Fitting an antibody Fv to a basic patch on a bacterial glucosidase domain protein

How do you grip a surface where a greasy methionine sits among arginines and lysine? Their long side chains offer hydrocarbon to pack against, but end in positive charges that need water or a polar partner. That is the problem posed by this site on a bacterial alpha-1,6-glucosidase domain-containing protein.

Target: NANIKPAPADIAYARDTFRDLLAIRSSSTLFRLRTAEDIKQRLRFFNTGPSQVPTVIAAHIDGKGYAGARFKSITYLINVDKVAQRITVDEEKGRNYQLHPVHTRMTAGDKRVASEAKYDKTTGTYVIPARSAVVFVEN

Starting Fv: VH: QVQLKESGPGLVAPSQSLSITCTVSGFSLTDVYVSWIRQPPGKGLEWLGVIFLLGHGQYNSAFLSRLSISKDNSKSQVFLKMNSLQTDDTAIYYCVRMKDDRHDVWGAGTTVTVSS VL: DVLMTQTPLSLPVSLGDQASISCRSSQSLQDFEGTNFLEWYLQKPGQSPQLLIYKASNRASGVPDRFSGSGSGTDFTLKINRVEAEDLGLYYCFQNLQPPLTFGGGTKLEIK

Predicted starting complex, target first:
Amino acid sequence: NANIKPAPADIAYARDTFRDLLAIRSSSTLFRLRTAEDIKQRLRFFNTGPSQVPTVIAAHIDGKGYAGARFKSITYLINVDKVAQRITVDEEKGRNYQLHPVHTRMTAGDKRVASEAKYDKTTGTYVIPARSAVVFVEN
Amino acid sequence: QVQLKESGPGLVAPSQSLSITCTVSGFSLTDVYVSWIRQPPGKGLEWLGVIFLLGHGQYNSAFLSRLSISKDNSKSQVFLKMNSLQTDDTAIYYCVRMKDDRHDVWGAGTTVTVSS
Amino acid sequence: DVLMTQTPLSLPVSLGDQASISCRSSQSLQDFEGTNFLEWYLQKPGQSPQLLIYKASNRASGVPDRFSGSGSGTDFTLKINRVEAEDLGLYYCFQNLQPPLTFGGGTKLEIK
């Protein structure tokens, strides 16, 4: 039934977005921390208090000295809201972040990330598109 | 038959804007990306940017402030607009289909000369 | 930006010779799955470029089997087994992985 069948662009978006998440996960062992101790020492969630933006998950993973990390650190953000969200995290000031290469490649499933996701190192502020998962990395 | 055809102004004065229309046939713009690529006289090829399935564009940073790519799927047309032309923007401009991760079909190109 | 360096710039041949063109990239063109996003094009005089090879080693539809591509990562080669007159022109390599997408400087295949 054509009326309920996803358009070809929607199918490609879903496939390519899923492939991108798998590629990001494979790019670094920081997405596969082996022990509870590693998690306690390296993973830190933000946006968790009474003033949180309830539709955003934001987390930092410290990669220094971790085998297979490939990055000094990462911060990932997931925005489930239907509007873009802005999150300011004071302790994220001053990082030398770039978007994960998967977000900027021609094969990226979510084309919005390369142009719309932002990180301002002066303020520690992230802008995350609606309904997106975004990963920043420091090499 | 899969075909892309560029239609542009030919001659443009410096500081003016360029508008080129790429009309496609034999395939749907909802299924493919389209890149714009140019070739200055006697020089190599230079990628300008791309328009993706859902209408987002991505641009070569050397042209980012001057370029806009858009499309109308129902008219089978892709549009290139470039502002503030200089004489070194003289080139053949191509629209190129990108399907299955490859630039597989090129238009014949349209020559744009920037001269007073 | 990913710099693409082609050698040689000019390659004179006799018909029937084997020709070999090299392309190097300043960064790996291989994604995490092992796919190499490298394309080869031929531009005959007065014509637009035409795709010969995609993903480093796959011949595009209609391209004769005397053309073959090889290589991975940062080093790629296009070979033409027995050059014919219709093969003369400008050859370009092109990386299709990381914007801005970039071309090599070109190699002119011409009769000696």

HC and LC mark the antibody's heavy and light chains, and residues without either label are the target's. Numbering is sequential along each chain, not an antibody scheme. All structures and binding effects here are computed, not measured. Each variant is built on the best design so far, called the reference.

1. Consider HC Tyr33Leu + HC Phe52Leu + HC Leu53Gly + LC Leu101Lys. Predicted affinity falls far below that of the starting Fv, which remains the reference. There, HC Tyr33 and HC Phe52 lie against Lys111, the tyrosine also hydrogen bonding to it, while HC Leu53 touches Ala9 and LC Leu101 touches Met106. The variant cannot be placed reliably. Removing the rings and putting a charge beside methionine could both hurt, but their effects cannot be separated.

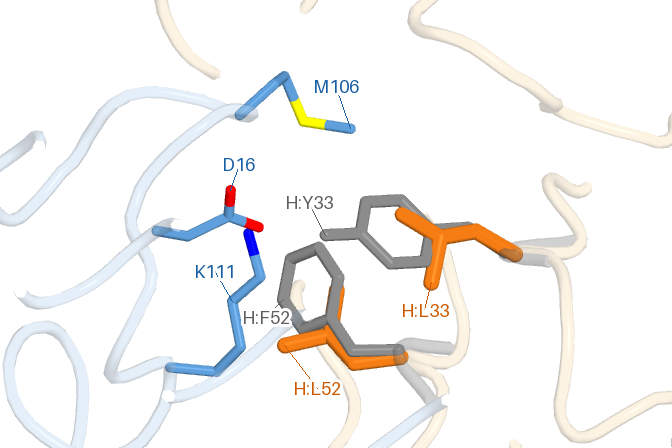
HC Tyr33Leu + HC Phe52Leu overlaid on the reference pose near Asp16, Met106 and Lys111, with old side chains gray, new ones orange and target residues blue. The close-ups each come from a single predicted structure, whose polar contacts are dashed; the discussion ignores those that don't recur across predictions.

2. The binder is altered by LC Leu97Met. Its modelled grip loosens greatly, so the change is dropped. In CDR-L3, LC Leu97 rests against Arg105 and makes a main-chain hydrogen bond with Met106. Methionine yields no dependable pose. Perhaps the branched, less flexible leucine steadies the loop, though the contacts do not explain so large a loss.

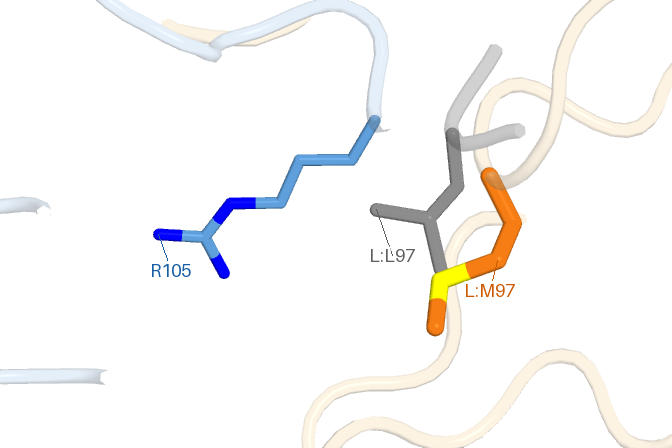
LC Leu97Met beside target Arg105.

3. In the model, HC Tyr33Trp + HC Phe52Leu + LC Glu33Ile is strongly unfavorable to binding, and the reference stands. The aromatic pair at Lys111 is altered again, while LC Glu33 only grazes Arg19 to begin with. No convincing complex emerges. Tryptophan is bulkier than tyrosine and lacks its hydroxyl, which may matter, but the other changes could equally be responsible.

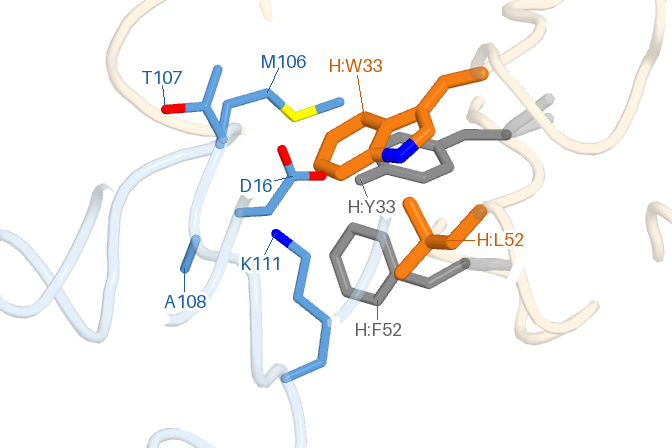
HC Tyr33Trp + HC Phe52Leu with target Asp16, Met106, Thr107 and Lys111.

4. Versus the reference, LC Pro99Ile is predicted to bind better, and it is carried forward. The proline contacts Arg105 and Met106, whereas isoleucine sits against Thr104 and Met106 and forms a backbone hydrogen bond with Thr104. Replacing proline frees an amide NH and relaxes the main chain, plausibly letting CDR-L3 fit the target more closely. Elsewhere, LC Gln98 gains packing and a hydrogen bond to Pro101, and HC Phe52 reaches Met106, although HC Tyr33 stops packing against Lys111.

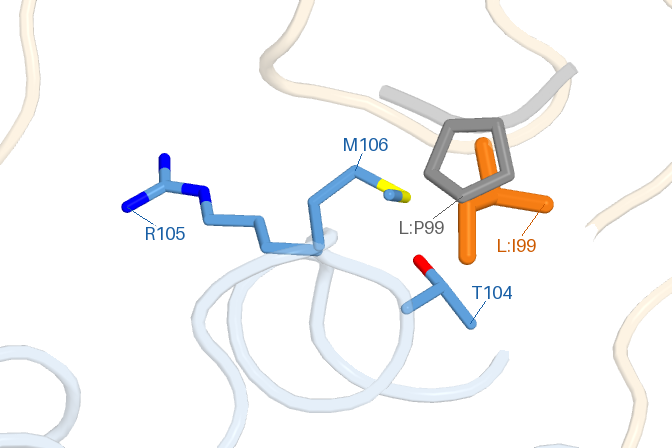
LC Pro99Ile alongside target Thr104, Arg105 and Met106.

5. Consider HC Tyr33Arg + LC Leu97Tyr + LC Ile99Leu + LC Leu101Ile. Computed affinity drops steeply, and none of these is kept. All four original residues contact Met106 in the reference, and the variant has no trustworthy pose. Reshaping the methionine's surroundings while adding a positive charge near a basic surface probably disturbs too much.

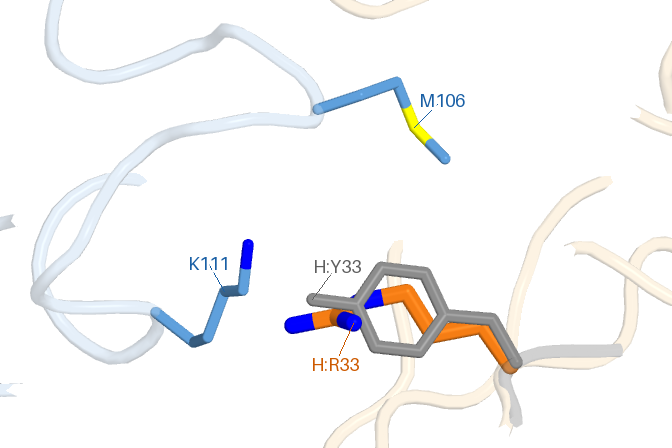
HC Tyr33Arg superimposed on the reference pose, with target Met106 and Lys111.

6. The binder now takes HC Phe52Leu + LC Phe32Thr + LC Leu101Tyr. Its predicted hold is much weaker, so the reference stays. The Fv docks differently: HC Leu52 meets Thr104 instead of Met106 and Lys111, and LC Tyr101 leaves Met106 and merely brushes Arg105. LC Thr32 keeps Leu22 and Ala23 but loses Ser26. Poorer enclosure of Met106 is a likely contributor.

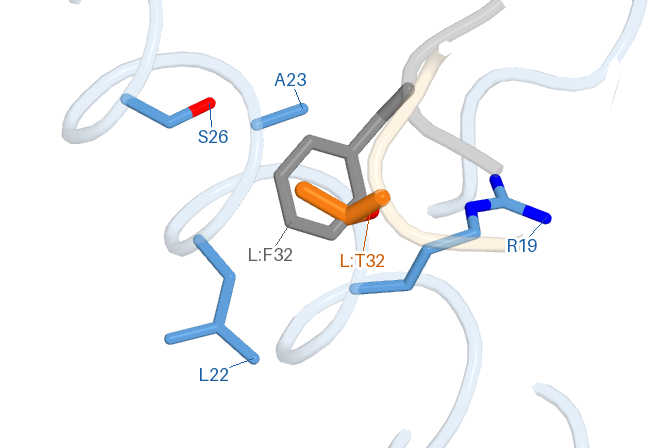
LC Phe32Thr with target Arg19, Leu22, Ala23 and Ser26.

7. Placed in the reference, HC His56Ile comes out favorable to predicted binding and is retained. At this CDR-H2 position, histidine touches Lys111, while isoleucine reaches Arg112 too. The likely lesson is that an aliphatic side chain can use the hydrocarbon stems of basic residues as a packing surface.

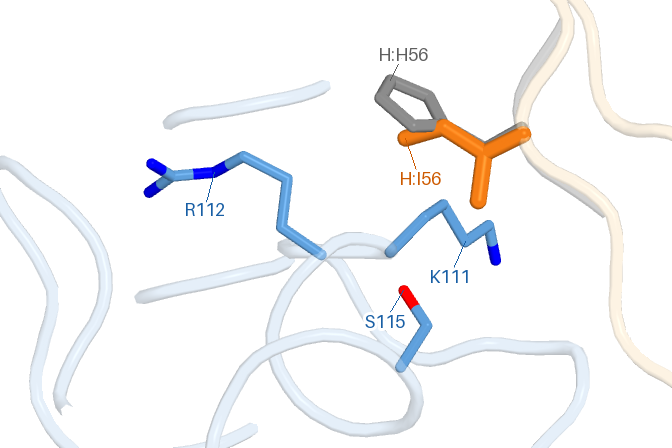
HC His56Ile near target Lys111, Arg112 and Ser115.

8. Versus the reference, HC Gly57Ala + HC Met98Tyr + HC Asp101Arg + LC Phe37Tyr binds better in the model, and the whole set goes forward. HC Tyr98 preserves the contact with Met106, LC Tyr37 preserves that with Thr107, and HC Ala57, like the glycine, has no persistent partner. HC Arg101 lands near Arg19, where repulsion would be expected. These contacts do not explain the gain, and no single change can claim it.

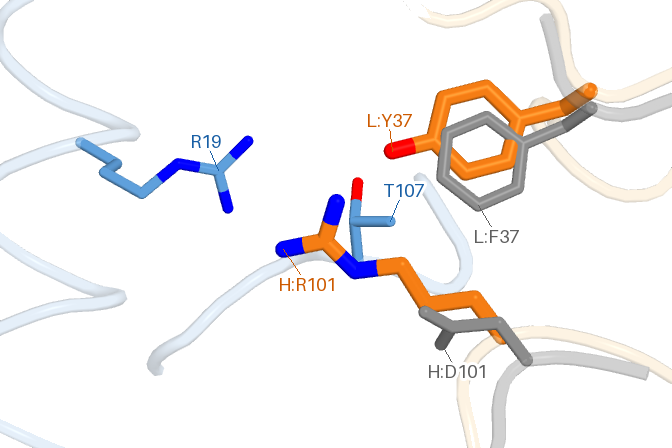
HC Asp101Arg + LC Phe37Tyr with target Arg19 and Thr107.

9. Consider HC Val50Leu + LC Phe32Gly + LC Leu97Val + LC Gln98Pro. Expected affinity is sharply lowered, and the variant is discarded. In the reference, LC Gln98 hydrogen bonds to Pro101, Thor104 and Arg105, HC Val50 and LC Leu97 engage Met106, and LC Phe32 covers Leu22 and Ala23. With no reliable new pose, the cause is uncertain, but proline lacks glutamine's polar side chain and glycine offers little to pack with.

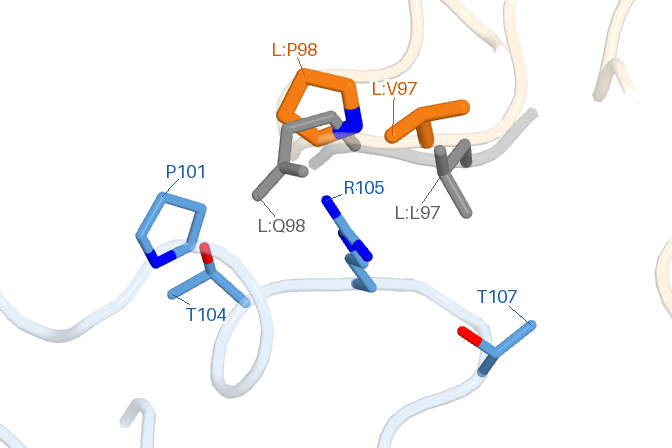
LC Gln98Pro + LC Leu97Val overlaid on the reference pose by target Pro101, Thr104, Arg105 and Thr107.

10. The binder is altered by HC Ile56Asp + LC Asp31Gln + LC Glu33Trp + LC Gln98Asp. Its computed grip is far looser, leaving the reference unchanged. The changes remove the salt bridges from LC Asp31 and LC Glu33 to Arg19, the isoleucine against Lys111 and Arg112, and the hydrogen-bonding glutamine. No clear binding mode survives. Apparently, new aspartates near a basic surface cannot make up for those losses.

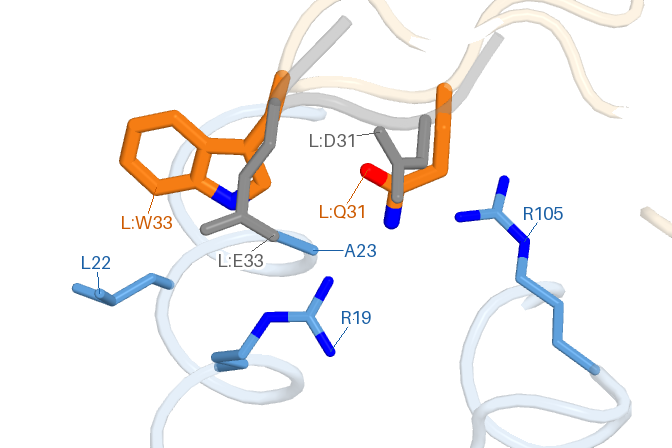
LC Glu33Trp + LC Asp31Gln laid onto the reference pose, with target Arg19, Leu22, Ala23 and Arg105.

11. By prediction, HC Tyr33Asn + HC Arg101Ser + LC Asp31Lys + LC Phe32Trp is highly unfavorable to binding, and it is not adopted. Serine removes a positive charge near Arg19, but lysine introduces one in place of a salt-bridge partner. HC Tyr33 also loses its ring beside Met106 and Lys111, and the ring facing Leu22 and Ala23 grows. The pose is unresolved, so charge reversal is only one suspect.

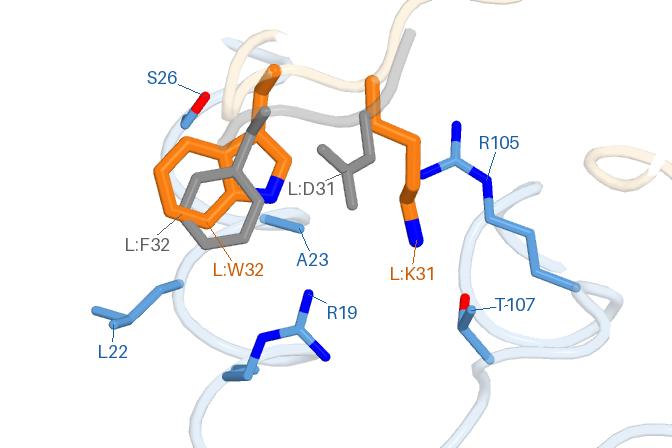
LC Phe32Trp + LC Asp31Lys superimposed on the reference pose near target Arg19, Leu22, Ala23 and Arg105.

12. Versus the reference, HC Tyr98Asn + LC Glu33Asp + LC Leu97Lys is predicted to bind worse and is set aside. HC Asn98 hardly reaches Met106, HC Val50 loses it, and the shorter LC Asp33 no longer pairs with Arg19. LC Lys97 keeps leucine's contacts but brings its charge close to Arg105. New interactions, including a salt bridge from LC Asp31 to Arg105, seem insufficient to compensate.

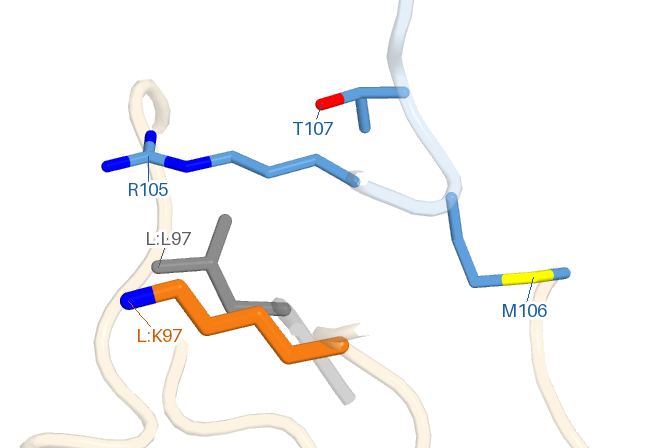
LC Leu97Lys beside target Arg105, Met106 and Thr107.

13. Consider LC Leu101Pro. Modelled affinity is lowered, so leucine stays. Proline still touches Met106, but HC Tyr33 loses its contact with that methionine. This suggests that the shorter, constrained residue disturbs a pocket shared between the chains.

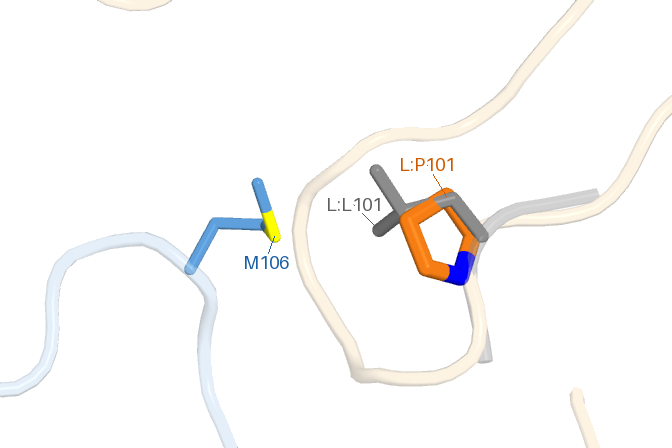
LC Leu101Pro next to target Met106.

14. The binder takes HC Leu54Lys + HC Gln58Val + LC Phe32Glu. Its predicted grip tightens, making this the reference. LC Glu32 gives up Leu22, keeps Ala23 and forms a salt bridge with Arg105. HC Val58 settles against Ala114, which glutamine only skims, while HC position 54 has no lasting contact before or after. LC Glu33 loses Arg19, and LC Gln98 loses its hydrogen bond to Arg105. The new ion pair and packing plausibly outweigh this, though neither is tested alone.

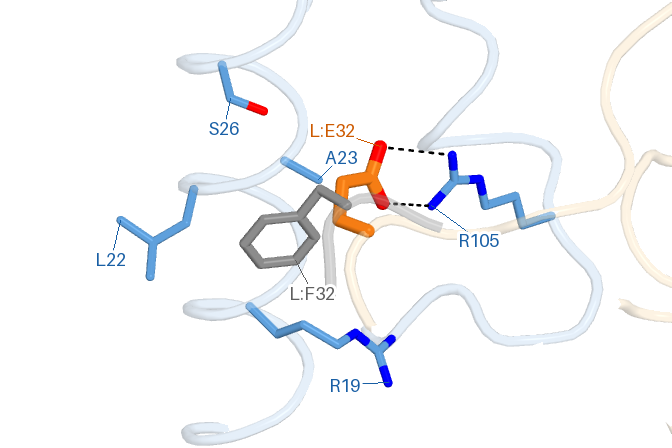
LC Phe32Glu among target Arg19, Leu22, Ala23, Ser26 and Arg105.

The best design overall is variant 14, which includes the changes from variants 4, 7 and 8 and is predicted to bind far better than the starting Fv.

Final Fv: VH: QVQLKESGPGLVAPSQSLSITCTVSGFSLTDVYVSWIRQPPGKGLEWLGVIFLKGIAVYNSAFLSRLSISKDNSKSQVFLKMNSLQTDDTAIYYCVRYKDRRHDVWGAGTTVTVSS VL: DVLMTQTPLSLPVSLGDQASISCRSSQSLQDEEGTNYLEWYLQKPGQSPQLLIYKASNRASGVPDRFSGSGSGTDFTLKINRVEAEDLGLYYCFQNLQIPLTFGGGTKLEIK

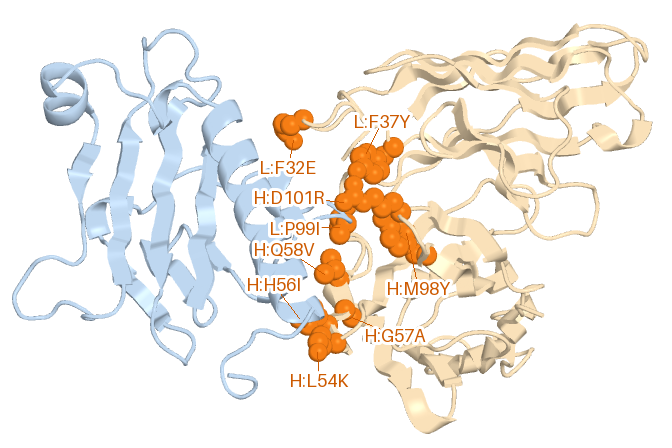
The final complex, with the target pale blue, the binder pale orange and side chains that differ from the start as orange spheres.

So what does this target want? The predictions favor a nonpolar and aromatic enclosure for Met106, built from HC Val50, HC Phe52, HC Tyr98, LC Ile99 and LC Leu101. Beside it, CDR-L3 supplies hydrogen bonds through the backbones of LC Leu97 and LC Ile99, and through LC Gln98. Lys111 is met by the rings of HC Tyr33 and HC Phe52 and by aliphatic HC Ile56. The isoleucines at LC 99 and HC 56 have the cleanest support, since each helps as a lone change. An acid at LC 32 facing Arg105 and a small hydrophobe at HC 58 are favored only as part of a group.

The predictions argue against methionine at LC 97 and proline at LC 101. Less directly, they discourage stripping the rings around Lys111, replacing LC Gln98, putting charged or small polar side chains against Met106, and placing lysine at LC 31 or LC 97, near the target's arginines.